Biochemist: The target is a bacterial WbqC-like family protein: MSGHPGVLVAEQPHYLPWVDFYEQVARAGTLVVLDDVQWLRRGWQRRTRVALPYGVPTPPPSEPGFQWLSIPLEDPHRDTRIRDLAVDSSQPWARKHLQALVTLYGGRPHFRSQVLPLVEPFYDAAARESGPGSLLRVLLSSMALFHGPLGLEPNLVLSSTLERRGEDKTQRLVEYCLQTGAHTYYSGTGSTVYLKPERFRAVDVRLLWQRFRHPDYAQGREGRFVTGLSIVDVLANVPVETVRTWLQPSPWGPFAGDGPQPLQPADAAVGVEPAGLSKRTK
The starting minibinder is: MTADELLQEVIDLVKKGASPEEVFKAFRKYRKAKRKNNDDDDDDDDNTDWILVLSKLEKIRKKLKR

Predicted structure:
């Protein structure tokens, strides 16, 4: 399934992203992966959310209903661009992450049929990655693992291959729309407060914000439903054919809007806030 | 309590066959105490090693309890 012609999505690369990321992928005629921007320590560029241990009920909303699985990095600095980051290959992080997934999800209905065959070879390859650029390669691979199973065929472009124009984030995204011939920019949740819609209008590009919310699904635990978990949690619990129905293209209707929406609890925990607040989440 | 004392409490709960929730709560207290002693709590949002340690403790608990 190819995205909508003339629709641009731009996102930083993600590690084993949550399902709402794949809704953006499904909509994108062009998916620009922002590899030439500074990384966010508490963002999605090296970590993903996974389930609590088996047998532990989900706590009240005041406590996290998830655990982090984070890729260790070799000597990163605050100003490092994502494309320049290196995984810390001195640590057996890939084997540990695979073992953690098997531990948390091995007993779930669809993990061994839908997830394990994909993540085993992914982590084997990731274990051999080292040096600058290795994180980006791992992230891109982790995103792509699920394109086939989800019926997605994104037209992926790295922002480092585009002409960098514009003084700020909004203008850069407008310039990407112009370079790719997009008539619509489709923004993910949580960052919409910083985009300046008038600049998109000035070049005849419509700005839409994501309003997609995946259905609740059985997560195999007592307590409240936990949003914002990795696609791994979804596919461990839900038949892939069902997940595909969540992502099927539809009219923009309930899944996109002209104005920003309130942050979801999962988005707030990612640090989607005015500049500076992403360093103070928790 | 010290981190060592908290770890002993987790071990004792495992030996008693305490519920997964009880073990996890005690383990979280130990984890927080250990992070405080390591003096790097702002930047350490990784639970990988803790997931694996807790998994080993739960396997031991199941062998001791039927």
């Amino acid at each position: 399934m190819s995205g909508h012609p003339g629709v641009l999505v731009a996102e930083q690369p993600h590690y084993l992203p949550w399902v709402d990321f794949y809704e953006q992928v499904a909509r994108a005629g062009t998916l620009v992966v922002l590899d030439d921007v500074q990384w966010l320590r508490r963002g999605w560029q090296r970590r993903t959310r996974v389930a609590l241990p088996y047998g532990v009920p989900t706590p009240p909303p005041s406590e996290p209903g998830f655990q982090w699985l984070s890729i260790p990095l070799e000597d990163p600095h605050r100003d490092t661009r994502i494309r320049d980051l290196a995984v810390d290959s001195s640590q057996p992080w890939a084997r540990k992450h695979l073992q953690a997934l098997v531990t948390l999800y091995g007993g779930r209905p669809h993990f061994r049929s839908q997830v394990l065959p994909l993540v085993e070879p992914f982590y084997d390859a990731a274990a051999r990655e080292s040096g600058p650029g290795s994180l980006l390669r791992v992230l891109l691979s982790s995103m792509a693992l699920f394109h086939g199973p989800l019926g997605l065929e994104p037209n992926l472009v790295l922002s480092s291959t585009l002409e960098r124009r514009g003084e700020d984030k909004t203008q850069r995204l407008v310039e990407y729309c112009l370079q790719t011939g997009a008539h619509t920019y489709y923004s993910g949740t949580g960052s919409t407060v910083y985009l300046k819609p008038e600049r998109f209008r000035a070049v005849d590009v419509r700005l839409l914000w994501q309003r997609f919310r995946h259905p609740d699904y059985a997560q195999g635990r007592e307590g409240r439903f936990v949003t914002g978990l990795s696609i791994v949690d979804v596919l461990a619990n839900v038949p892939v054919e069902t997940v595909r129905t969540w992502l099927q293209p539809s009219p923009w209707g309930p899944f996109a809007g002209d104005g920003p929406q309130p942050l979801q609890p999962a988005d707030a925990a990612v640090g989607v806030e005015p500049a500076g607040l992403s360093k103070r989440t928790k | 309590m010290t981190a060592d004392e908290l770890l002993q409490e987790v071990i004792d709960l495992v030996k008693k066959g305490a519920s997964p929730e009880e073990v996890f709560k005690a383990f979280r207290k130990y984890r927080k105490a250990k992070r405080k002693n390591n003096d790097d709590d702002d930047d350490d949002d990784d639970n990988t090693d803790w997931i694996l340690v807790l998994s080993k403790l739960e396997k031991i608990r199941k062998k001791l309890k039927r």

Structural biologist: All structures and binding outcomes here are computed by a model rather than measured.

Biochemist: The first round is I51V, in the binder's third helix, where Ile51 rests against the target's Gln67, Ala100 and Leu104. How does it stack up against the parent sequence?

Structural biologist: Far behind in predicted binding. No reliable bound arrangement emerges. Valine is one carbon shorter and probably underfills this largely nonpolar patch.

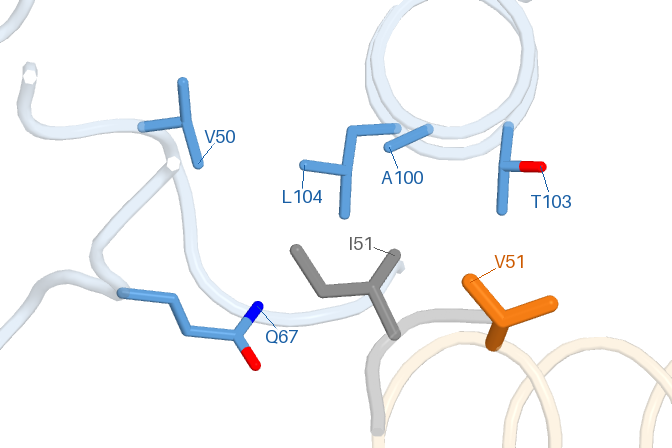
I51V overlaid on the parent's pose near target Gln67, Ala100 and Leu104, with the old side chain gray, the new orange and target residues blue. These views use one predicted model apiece and draw its polar contacts as dashes; only those that persist from model to model count as bonds in the text.

Biochemist: D44G and N47D come together in the binder's acidic loop. Asp44 has no lasting contact, while Asn47 touches target Gln67 and Trp68, hydrogen-bonding to the latter's backbone. Which way does affinity move?

Structural biologist: Upward in the prediction, so both join the parent sequence. Asp47 keeps the hydrogen bonds and Gln67 contact but no longer packs against Trp68; Gly44 makes no steady contact. The contacts don't explain the gain, and neither mutation can be credited alone.

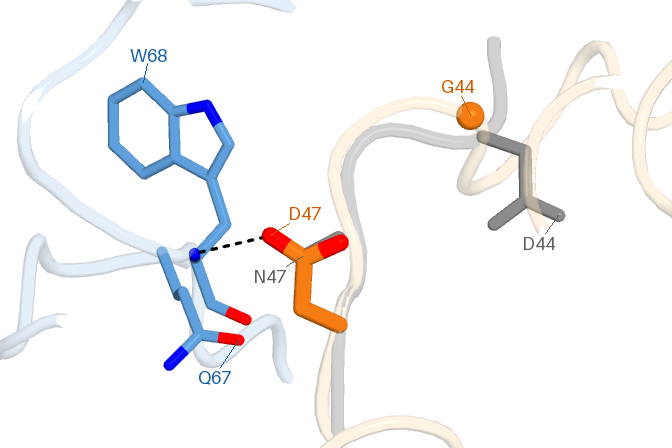
N47D and D44G, shown with target Gln67 and Trp68.

Biochemist: Phe24, in the binder's second helix, lies against the target's loop residues Leu52, Pro53 and Val56. How would you classify F24L?

Structural biologist: Strongly affinity-reducing, as modelled. Leu24 holds no stable contact, though binder Ile51 picks up target Thr103. Leucine presumably lacks the ring's reach and broad face.

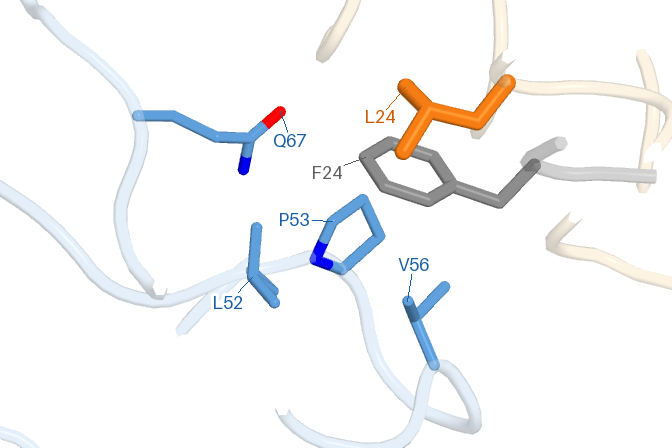
F24L beside target Leu52, Pro53 and Val56.

Biochemist: Next are D42I and D46G in the binder's loop. Asp42 hydrogen-bonds through its backbone to target Arg41 and Arg46 and forms a salt bridge with Arg41; Asp46 bonds to target Ser70's backbone. How does the pair compare?

Structural biologist: Far behind in computed binding, with no dependable pose. Removing two carboxylates may unmoor the loop, but either mutation could be responsible.

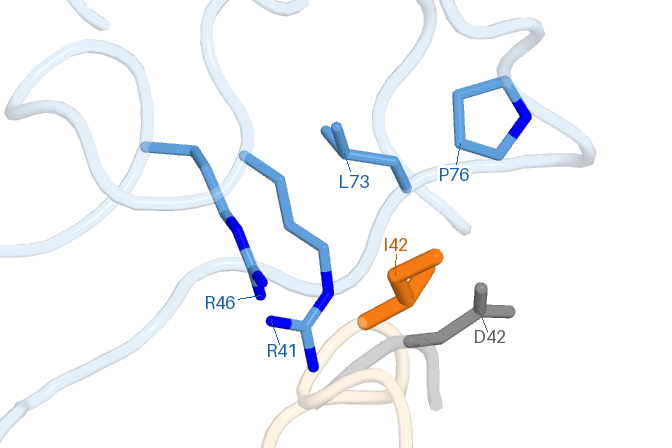
D42I near target Arg41 and Arg46.

Biochemist: L6E changes a leucine in the binder's first helix with no lasting target contact. Where does affinity go?

Structural biologist: It is predicted to stay put, and the parent keeps leucine. Glu6 doesn't engage the target either, which probably explains the indifference.

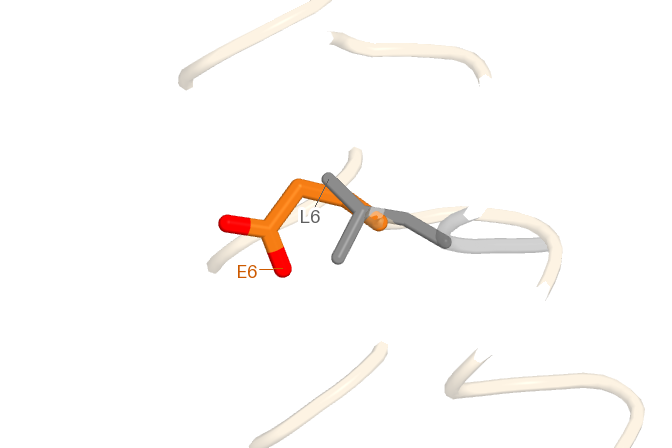
L6E, with no target residue close enough to draw.

Biochemist: The binder's own Leu52, in its third helix, sits against the target helix at Lys96, Gln99 and Ala100. What class does L52F fall into?

Structural biologist: Predicted to be sharply affinity-reducing. Phe52 keeps Gln99 and Ala100 but loses Lys96. The binder shifts, and its Pro20, Glu21 and Phe24 lose or swap partners on the target loop. The ring may be too bulky here.

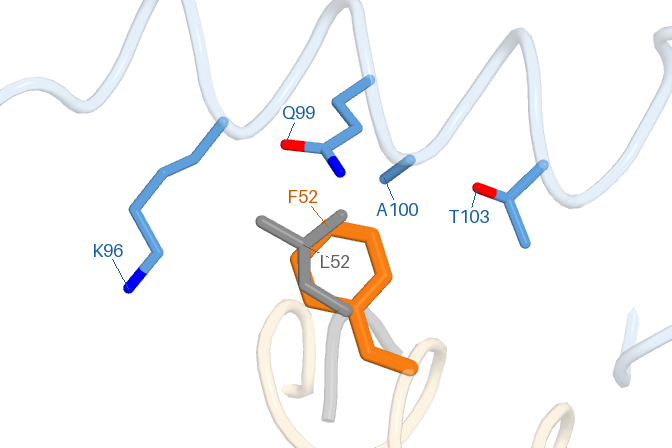
L52F against target Lys96, Gln99 and Ala100.

Biochemist: F24R puts a charge where the binder's ring meets target Leu52, Pro53 and Val56. How does it fare against the parent?

Structural biologist: Far behind, by prediction. Arg24 touches target Pro59 instead, and the binder moves. Its Trp50 gains a hydrogen bond to target Gln67, but its Pro20 and Glu21 leave target Gly55 and Pro57. A flexible, charged chain seems a poor match for that nonpolar surface.

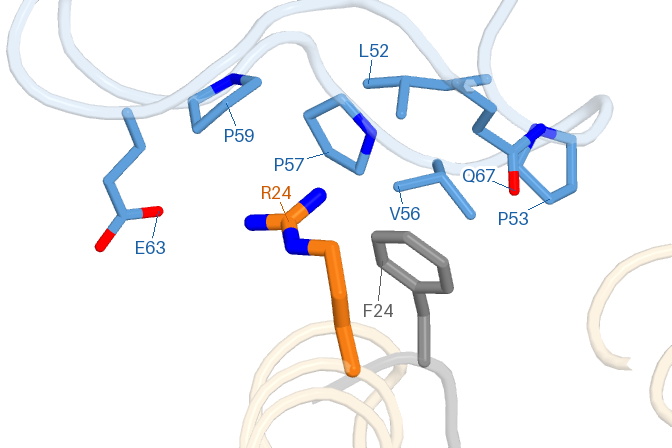
F24R with target Leu52, Pro53, Val56 and Pro59.

Biochemist: V53L enlarges a residue in the binder's third helix that makes no steady target contact. Does affinity move?

Structural biologist: Upward in the model, and the mutation is carried forward. Leu53 has no steady contact either. Leucine favors helices more than valine does, so the benefit might lie within the binder.

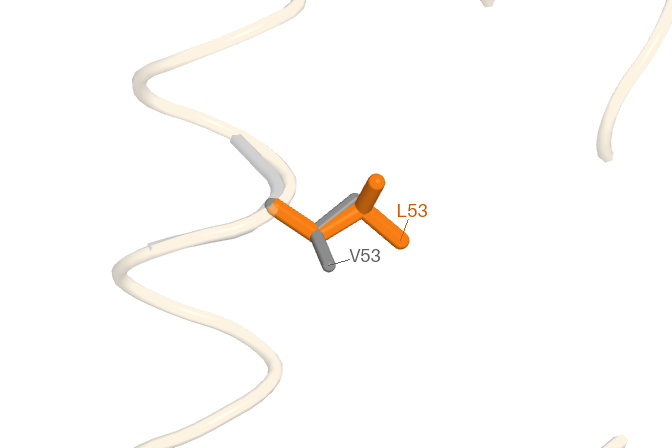
V53L, with no target residue near enough to show.

Biochemist: How would you classify I51N, where the binder's isoleucine meets target Gln67, Ala100 and Leu104?

Structural biologist: Heavily affinity-reducing in the prediction, which finds no convincing pose. A polar amide probably cannot replace the hydrophobic packing. Together with valine, this suggests that both size and nonpolar character matter.

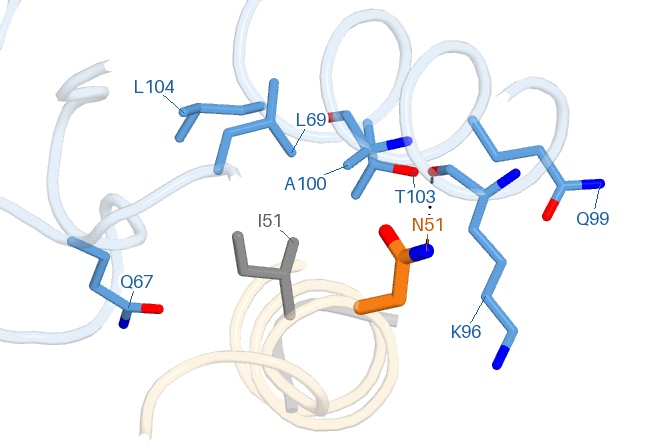
I51N among target Gln67, Ala100 and Leu104.

Biochemist: L52F returns, now with Leu53 beside it. Binder Leu52 still touches target Lys96, Gln99 and Ala100. How does the variant stack up?

Structural biologist: Far behind in expected binding. Phe52 keeps all three partners, but binder Asp45 and Thr48 lose hydrogen bonds to target Ser70 and His97, and Phe24 loses target Pro53. Accommodating the ring apparently costs contacts elsewhere.

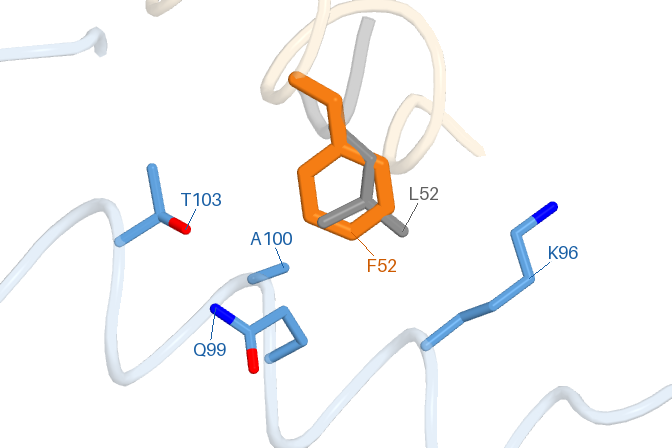
L52F near target Lys96, Gln99 and Ala100.

Biochemist: Leu54, in the binder's third helix, touches target Pro53. Which direction does L54F take affinity?

Structural biologist: Upward, as computed, so it enters the parent sequence. Phe54 keeps the same partner. Aromatic faces often stack well on proline rings, which may account for the gain.

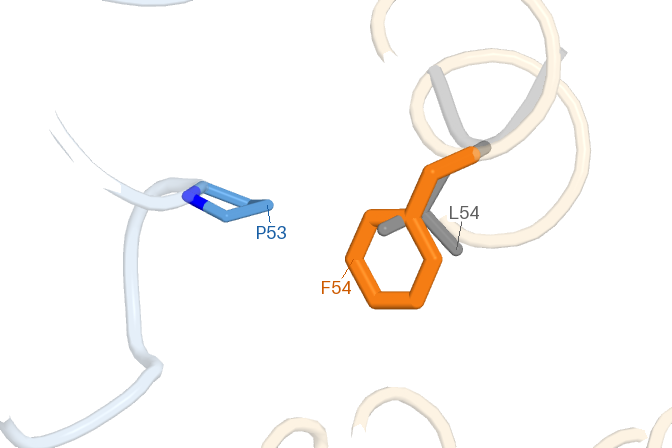
L54F beside target Pro53.

Biochemist: With Phe54 in place, F24L again replaces the ring contacting target Leu52, Pro53 and Val56. Which class is it?

Structural biologist: Strongly affinity-reducing, the model predicts. Leu24 only grazes target Leu52, Val56 and Gln67. Binder Pro20 loses target Gly55, and binder Arg28 loses its salt bridge to target Glu63. The ring seems to help seat the whole second helix.

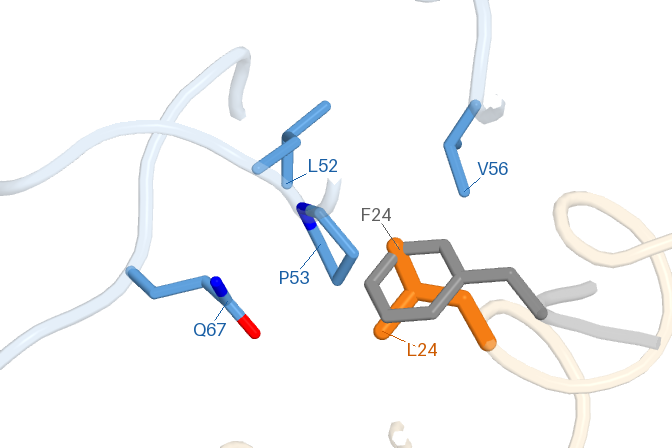
F24L with target Leu52, Pro53, Val56 and Gln67.

Biochemist: Asp43, in the binder's loop, forms salt bridges with target Arg41 and Arg46. How does D43P compare?

Structural biologist: Roughly level in predicted binding, and aspartate stays. Pro43 merely brushes Arg41, so those bridges appear dispensable, perhaps because neighboring aspartates still supply negative charge.

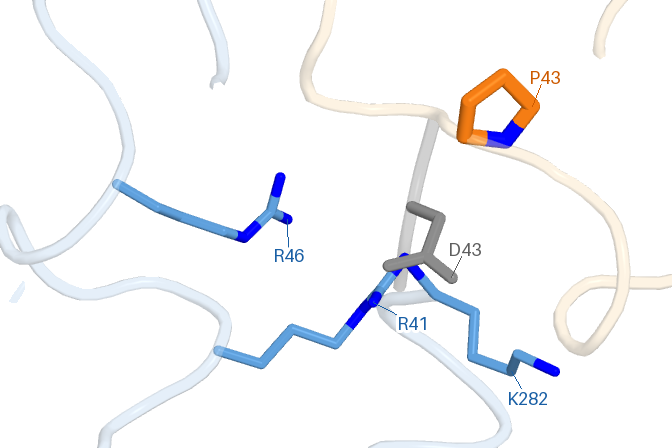
D43P near target Arg41 and Arg46.

Biochemist: Now F24L and L52F are combined. Binder Phe24 contacts target Leu52, Pro53 and Val56, and binder Leu52 contacts target Lys96, Gln99 and Ala100. Where does affinity head?

Structural biologist: Steeply downward in the prediction. Leu24 touches Val56 and Pro57, while Phe52 keeps leucine's partners. Binder Asp46 gains a hydrogen bond to target His97, but Thr48 loses its own, and Asp45 loses its bond to target Ser70. Each mutation was unfavorable alone, and relocating the ring evidently rescues neither.

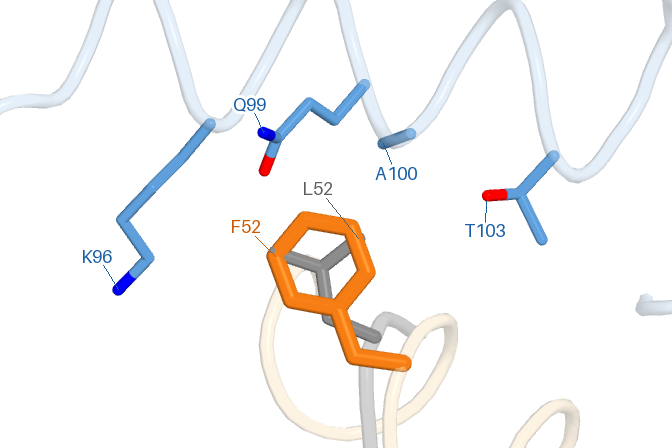
L52F in the double variant, with target Lys96, Gln99 and Ala100.

Biochemist: Which design comes out best overall?

Structural biologist: The one carrying D44G, N47D, V53L and L54F, predicted to bind far better than the starting design: MTADELLQEVIDLVKKGASPEEVFKAFRKYRKAKRKNNDDDDDGDDDTDWILLFSKLEKIRKKLKR

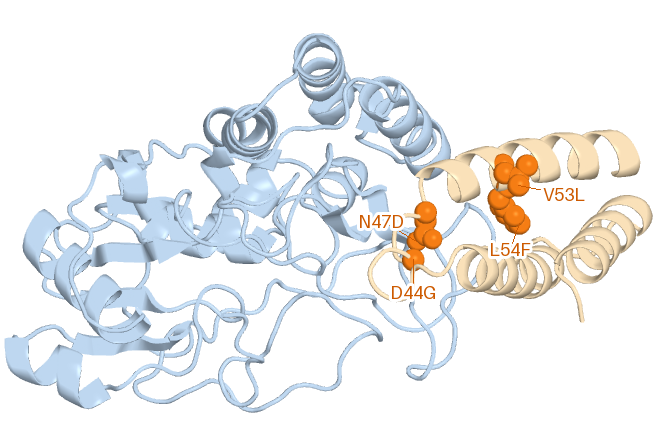
The final complex, with the target pale blue, the binder pale orange and side chains differing from the start as orange spheres.

Biochemist: What does this target want from a binder?

Structural biologist: The predictions favor precisely sized hydrophobic residues: isoleucine at binder position 51 against target Ala100 and Leu104, leucine at 52 along the same target helix, and phenylalanines at 24 and 54 against the target loop around Pro53. Leucine at 53 appears to help indirectly.

The favored design also runs an acidic loop past the target's arginines and bonds to its strand at Trp68 and Ser70, with Gly44 and Asp47 supported only as a pair. Binder positions 6 and 43 tolerate the substitutions tried. The predictions argue against a smaller or polar residue at 51, a ring at 52, leucine or arginine at 24, and replacing Asp42 and Asp46 together.